# Reading a minibinder's interface with a DUF4286 protein

The binder covers a stretch of β-strands on its target, a DUF4286 family protein from an unclassified Dysgonomonas, along with neighboring loops and part of a helix. Every structure and outcome here comes from computation, with no assay behind it.

Target sequence: MFIYNTTFHIDDDILDDGLVFLKKVYIPQALVSGELYEARLSFIHHQHEESGSSFSLQFRTQSVEDLNNWAQTDGFILQQKMVELFGNKMTGFNTLLEEIDFYK

Starting 72-residue minibinder: RPQTYDFEFEVEGRRHRAQAWAADIGSDPRLELVDARRIDDRGTYLARFRLHYRDLDGRRQVKTLRAIFRLR

Here is the predicted structure of the unmutated complex.
Amino acid sequence: MFIYNTTFHIDDDILDDGLVFLKKVYIPQALVSGELYEARLSFIHHQHEESGSSFSLQFRTQSVEDLNNWAQTDGFILQQKMVELFGNKMTGFNTLLEEIDFYK
Amino acid sequence: RPQTYDFEFEVEGRRHRAQAWAADIGSDPRLELVDARRIDDRGTYLARFRLHYRDLDGRRQVKTLRAIFRLR
């Protein structure tokens, strides 16, 4: 089991539009193929000094192969849409986590 | 077309892979780990990076990026 995390940094002047895009366009489209599921959007609190806001968007996926297939299809399209709408005012950082063990 | 760039970084002796992107990267993307700190009691980390690059006009740019990841 893997968690695909994207951290978005959204500049202040497009914050509301960026969040609307994530909630209404990105997440619904990302879930269509079933390769990613169980979306979770979270605000990242930080104390200090940098402008803009950061958000974590996490999905579960069964395998790296499923993630790669998604990234080459829906993921590519969604990233193109994001760049067309927001340019460099919205940037991102993707990480993949493998769940090994959980303690309740 | 937007470009994504693959990076490896290390936190607490463990290697991680990541992708970063910005719309105006022209050349020389480089990722600098600024700090990483534990944000819960379950081994979740918040890290701060600076993505350095030259934009499409050749000017140096620096973007602050954050990542959440879990060690364990």
């Amino acid at each position: 089991m893997f968690i695909y995390n994207t951290t978005f940094h959204i500049d202040d002047d497009i914050l509301d539009d960026g969040l609307v895009f994530l909630k209404k366009v990105y997440i619904p489209q990302a879930l269509v193929s079933g390769e990613l599921y169980e979306a979770r959007l979270s605000f990242i609190h930080h104390q200090h000094e940098e402008s803009g806001s950061s958000f974590s968007l996490q999905f579960r996926t069964q395998s790296v192969e499923d993630l790669n297939n998604w990234a080459q299809t829906d993921g590519f399209i969604l990233q193109q849409k994001m760049v067309e709408l927001f340019g460099n005012k919205m940037t991102g950082f993707n990480t993949l986590l493998e769940e090994i063990d959980f303690y309740k | 077309r937007p470009q994504t760039y693959d990076f490896e970084f290390e936190v607490e002796g463990r290697r991680h892979r990541a992708q970063a992107w910005a719309a105006d990267i022209g050349s020389d993307p480089r990722l600098e780990l600024v700090d990483a700190r534990r944000i819960d009691d379950r081994g979740t980390y918040l890290a701060r990076f600076r993505l350095h690059y030259r934009d499409l006009d050749g000017r140096r740019q620096v973007k602050t990026l954050r990542a959440i990841f879990r060690l364990r």

Each round edits the best design so far, called the template.

## Along the target's strands

Round 1. Should A18M, Q19K and A20I go into affinity maturation?

Prediction: No; they seem to undermine binding. The binder's two alanines lie against target Phe93, and Gln19 pairs backbones with target Asn94. The variant has no reliable pose, perhaps because larger side chains crowd this strand.

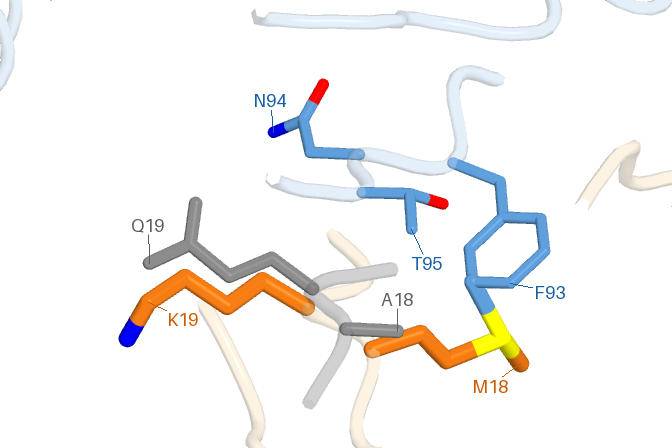
Q19K and A18M near target Phe93, Asn94 and Thr95, with old side chains gray, new ones orange and target residues blue. Each close-up shows one of several predicted models, with close polar atoms joined by dashes; some don't hold up in repeat predictions, and the text doesn't count them.

Round 2. Is there any binding benefit from Q19F, D24R and R66Y?

Prediction: None; together they are a liability. In the template, Gln19 and Asp24 hydrogen-bond to target Asn94 and Asn88 respectively, while Arg66 forms a salt bridge with target Glu50. No convincing complex emerges, and no single edit can be blamed.

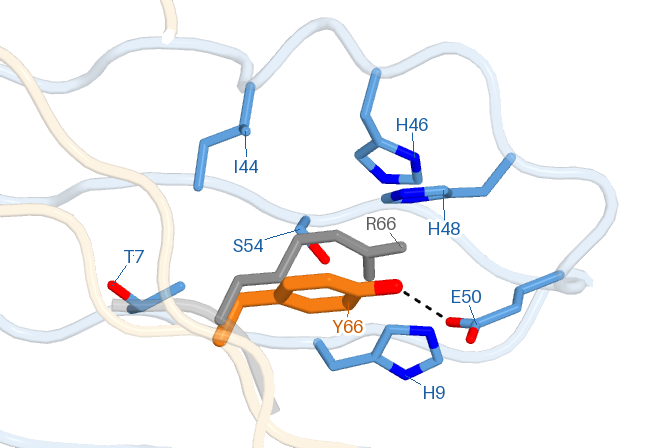
R66Y near target Thr7, His46 and Glu50.

Round 3. If the binder carried A18K and W21K, would binding get stronger?

Prediction: No, it would weaken. Binder Trp21 nestles among target Phe8, Met82 and Met90 and pairs backbones with Gly92. Charged lysines probably suit neither this greasy site nor Ala18's place against target Phe93, and the pose becomes uncertain.

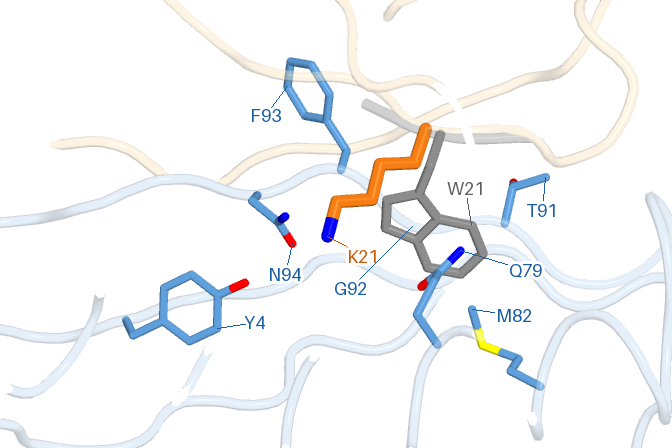
W21K near target Gln79, Met82 and Gly92.

## Around target Glu50 and Asn88

Round 4. Is the R48K variant a stronger binder?

Prediction: No, it binds about as well. Lysine preserves the salt bridge from the binder's Arg48 to target Glu50, so either positive side chain seems adequate. The template keeps arginine.

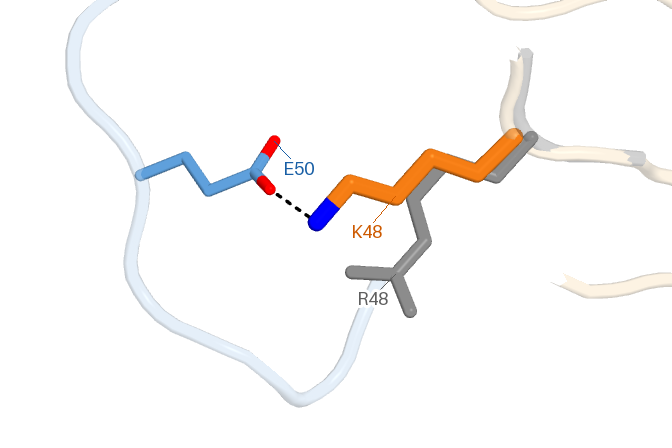
R48K beside target Glu50.

Round 5. Would A22N hurt the binder's grip?

Prediction: No, it would improve it. Binder Ala22 only grazes target Thr91. Asparagine hydrogen-bonds to that residue and to the backbone of target Asn88 and Met90, apparently outweighing a lost bond from binder Asp24 to Asn88. A22N joins the template.

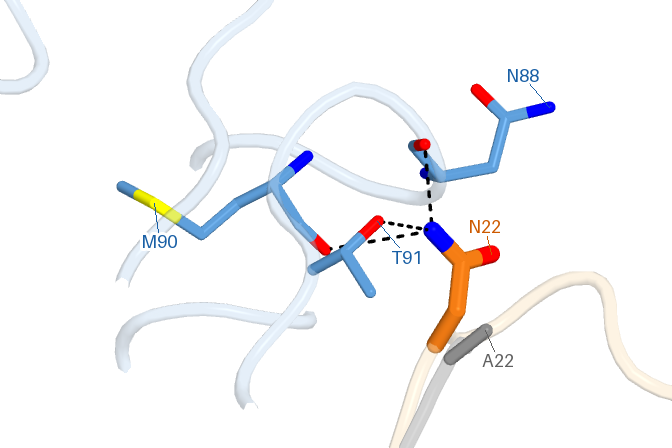
A22N with target Asn88, Met90 and Thr91.

Round 6. Which label fits L65H with R66Y: beneficial, detrimental or neutral?

Prediction: Detrimental. Histidine keeps Leu65's contact with target Phe93 but loses Thr91. Tyrosine retains Arg66's backbone bond to target Thr7 while giving up Ile44 and the Glu50 salt bridge. Binder Asn22 also lets go of target Asn88.

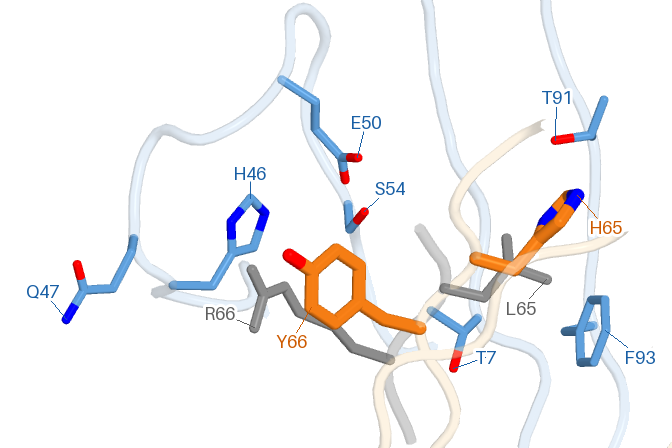
R66Y and L65H near target His46, Glu50, Thr91 and Phe93.

## Target Phe93 and its surroundings

Round 7. Should Q19L and F49D go into affinity maturation?

Prediction: No; they seem to undermine binding severely. Binder Phe49 rests on target Phe93, where aspartate would put a charge against an aromatic ring. That may explain the lack of a dependable pose, though replacing Gln19 beside target Asn94 could contribute.

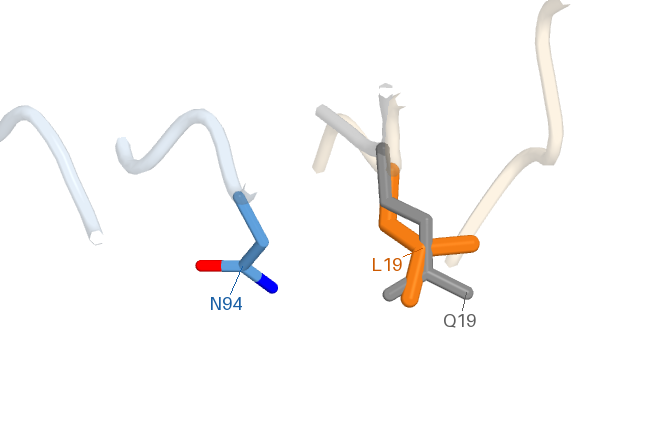
Q19L beside target Asn94.

Round 8. Does F9W bring any binding benefit?

Prediction: None; it is a liability. Both the old and new rings merely brush target Thr95. Binder Phe69 loses target Leu97, but other contacts appear, so the contacts leave this decline unexplained.

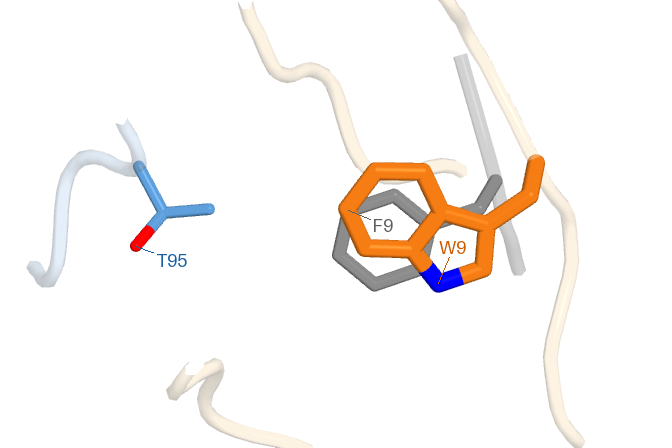
F9W near target Thr95.

Round 9. With N22F, R42D and K63R, would binding get stronger?

Prediction: No, it would weaken sharply. Phenylalanine cannot make Asn22's side-chain hydrogen bonds, a plausible reason the pose is no longer trustworthy. However, the binder also replaces Lys63, which pairs with target Asp11, and Arg42, which skims target Tyr103.

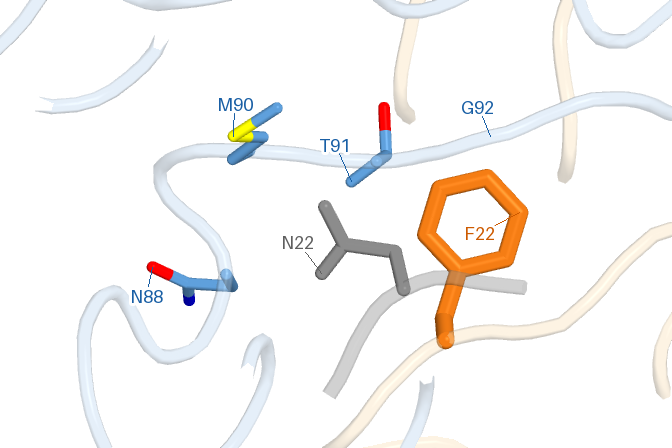
N22F near target Asn88, Met90 and Thr91.

Round 10. Is the A18Q variant a stronger binder?

Prediction: No, it is much weaker. This edit alone leaves no credible complex. As methionine and lysine also featured in weaker variants, binder position 18 seems short of room against target Phe93.

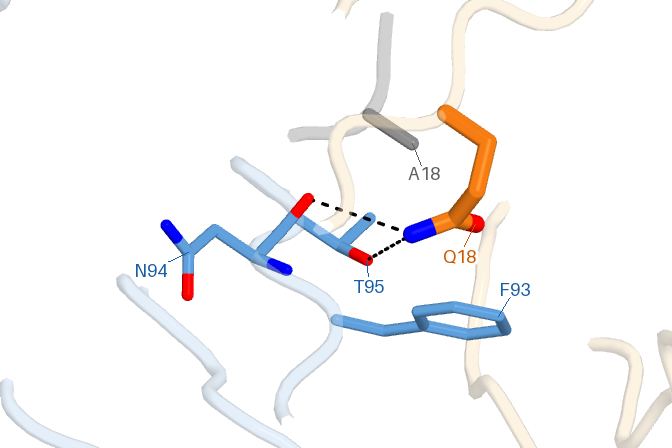
A18Q near target Phe93, Asn94 and Thr95.

## The target's histidines and strand edge

Round 11. Would T64P, R66Y and L71I hurt the binder's grip?

Prediction: No, they would improve it. Pro64 keeps threonine's contact with target Glu50 and adds His9. Tyr66 trades arginine's salt bridge for hydrogen bonds to target His46 and Glu50, and lies against Ile44 and Ser54. Binder position 71 makes no lasting contact either way. All three enter the template, though R66Y's earlier showings suggest its value depends on accompanying edits.

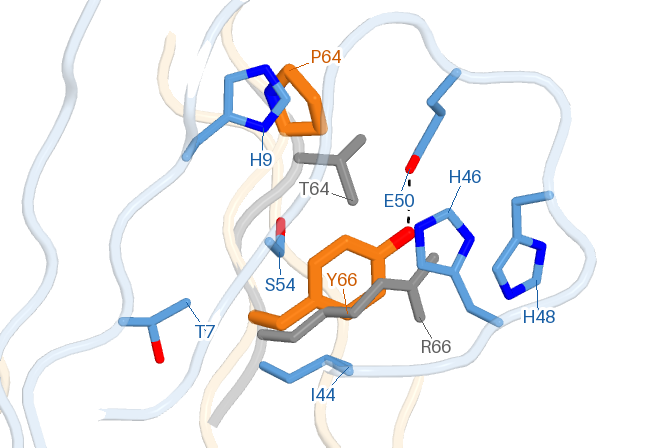
R66Y and T64P near target His9, Ile44, His46 and Glu50.

Round 12. Is R17K beneficial, detrimental or neutral?

Prediction: Neutral. Arginine and lysine share a charge, and both only skirt target Asn94, Thr95 and Leu96. The template keeps Arg17.

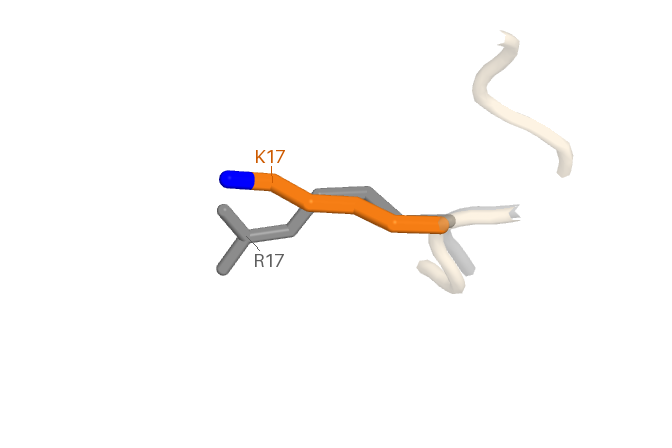
R17K, with no target residue close enough to draw.

## From the target's helix across its sheet

Round 13. Should P2A and K63E go into affinity maturation?

Prediction: No; they seem to undermine binding badly. Alanine keeps Pro2's contact with target Val83 but loses Gln79 and Gln80. Glutamate hydrogen-bonds to target Thr91 in place of Lys63's salt bridge to target Asp11. The charge reversal is a reasonable, unproven suspect.

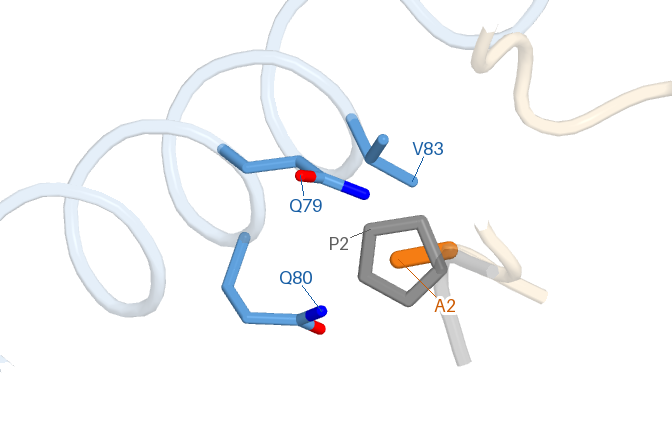
P2A near target Gln79, Gln80 and Val83.

Round 14. Do Q3E, L65R and R70D offer any binding benefit?

Prediction: None; they are a major liability. Arg65 hydrogen-bonds to target Thr91 but brings charge against Phe93, where leucine probably fits better. Glu3 stays peripheral, and Asp70 settles closer to target Leu97. Binder Trp21 and Asn22 lose target Met90 and Asn88 respectively.

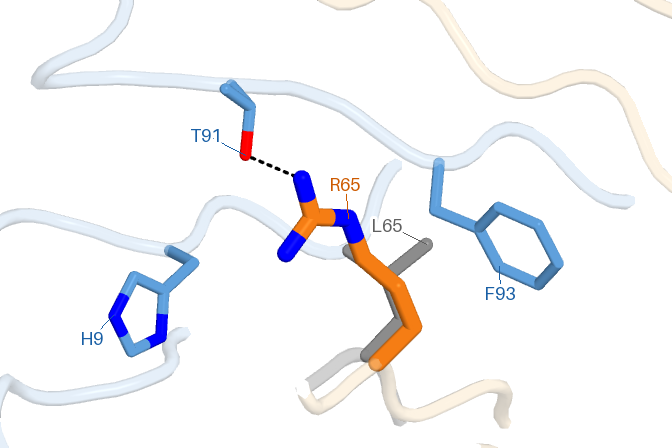
L65R near target His9, Thr91 and Phe93.

Round 15. If the binder carried P2V and A18G, would binding get stronger?

Prediction: Yes, much stronger. Valine, like alanine before it, retains only target Val83 among Pro2's partners. Gly18 scarcely meets target Phe93, yet binder Phe9 and Ala20 now reach that ring, and Trp21 gains target Phe8. Removing a side chain may let the surfaces close up, although neither edit is tested alone. Both join the template.

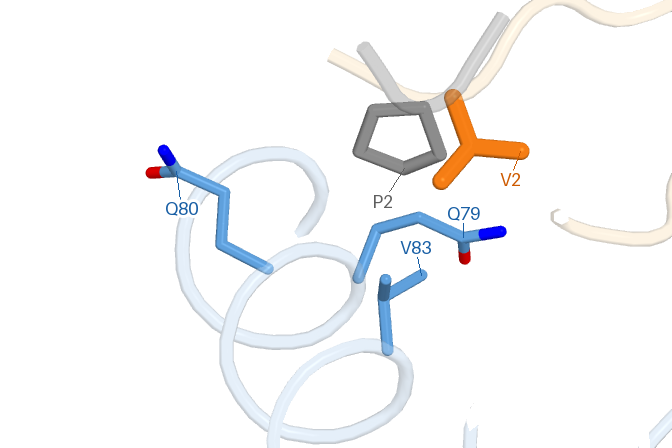
P2V near target Gln79, Gln80 and Val83.

Round 16. Is the R42Y variant a stronger binder?

Prediction: No, it binds about as well. Binder Arg42 has no persistent partner, and tyrosine only grazes target Tyr103, probably too lightly to matter. The template is unchanged.

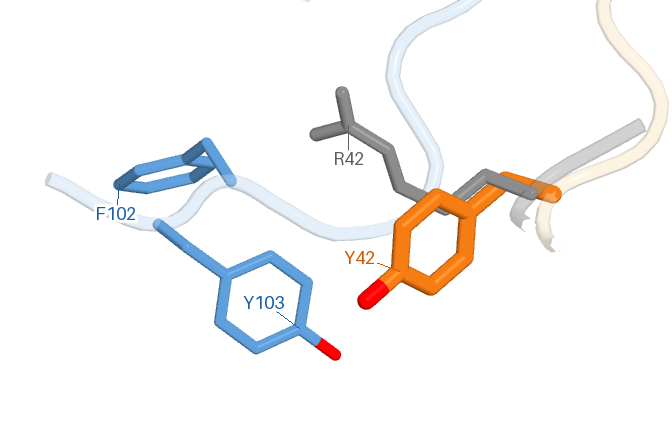
R42Y near target Phe102 and Tyr103.

Round 17. Would W21K, L31W and R70W hurt the binder's grip?

Prediction: Yes, they would weaken it greatly. The binder gives up Trp21's broad packing, Leu31's fit against target Phe93 and Arg70's bond to the backbone of target Glu98. As in the earlier W21K variant, no reliable pose remains, which implicates that edit without isolating it.

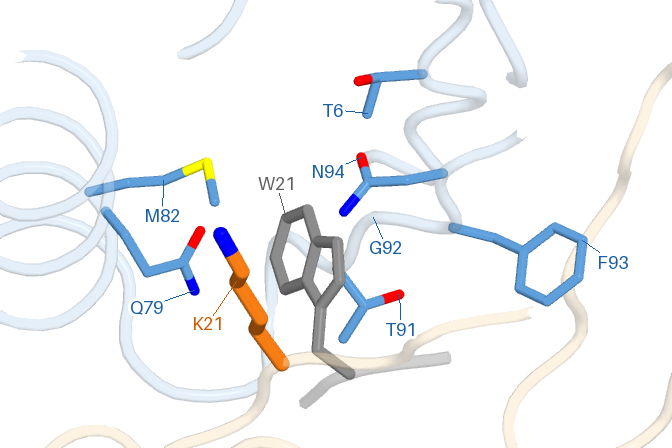
W21K near target Met82, Gly92 and Asn94.

Round 18. Which label suits R1Y, F49M and Y66E: beneficial, detrimental or neutral?

Prediction: Detrimental. Tyr1 gains a backbone hydrogen bond with target Gln80, and Met49 still touches target Phe93. Glu66 hydrogen-bonds to target His46 and Ser54, but loses Ile44 and sits near the like-charged Glu50, where repulsion may cost binding.

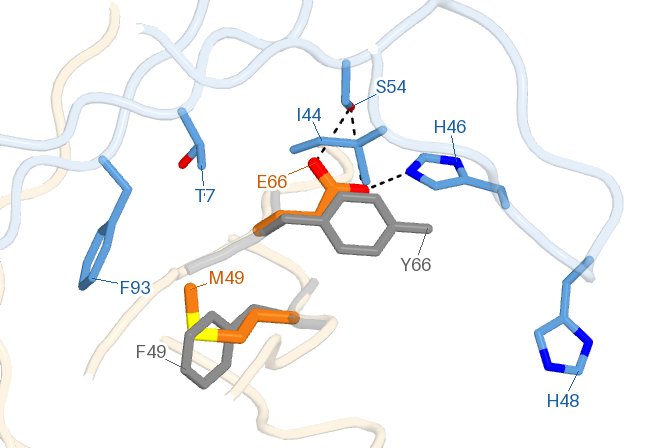
Y66E and F49M near target Ile44, His46, Ser54 and Phe93.

## What this target wants

The best design is the round 15 template, carrying P2V, A18G, A22N, T64P, R66Y and L71I. Its interface is confidently modelled, and its predicted binding far exceeds that of the start.

Final sequence: RVQTYDFEFEVEGRRHRGQAWNADIGSDPRLELVDARRIDDRGTYLARFRLHYRDLDGRRQVKPLYAIFRIR

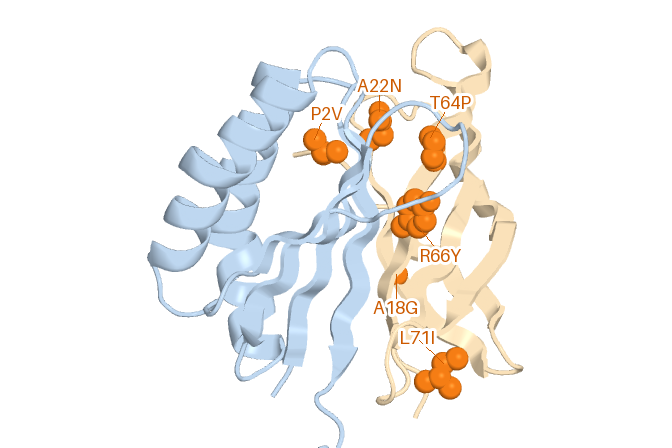
The final complex, with the target pale blue, the binder pale orange and side chains changed from the start as orange spheres.

The predictions favor a nonpolar cluster around target Phe93, supplied by binder Phe9, Ala20, Leu31, Phe49, Leu65 and Ala67, with minimal bulk at position 18. They favor a large aromatic, Trp21, against target Phe8, Met82 and Met90. Backbone hydrogen bonds from binder positions 19, 21, 66 and 68 hold the strands in place.

At the margins, the models favor a compact polar Asn22 by the target's Asn88 loop, and positive side chains at binder positions 48 and 63, facing target Glu50 and Asp11. Tyr66 fits over target Ile44 and His46 in the company of Pro64, while binder positions 17 and 42 tolerate the substitutions tried.

The predictions argue against long side chains at binder position 18, tryptophan at 9, charge within the nonpolar patches, and acidic residues at 63 or 66. Only the first two warnings rest on edits made alone.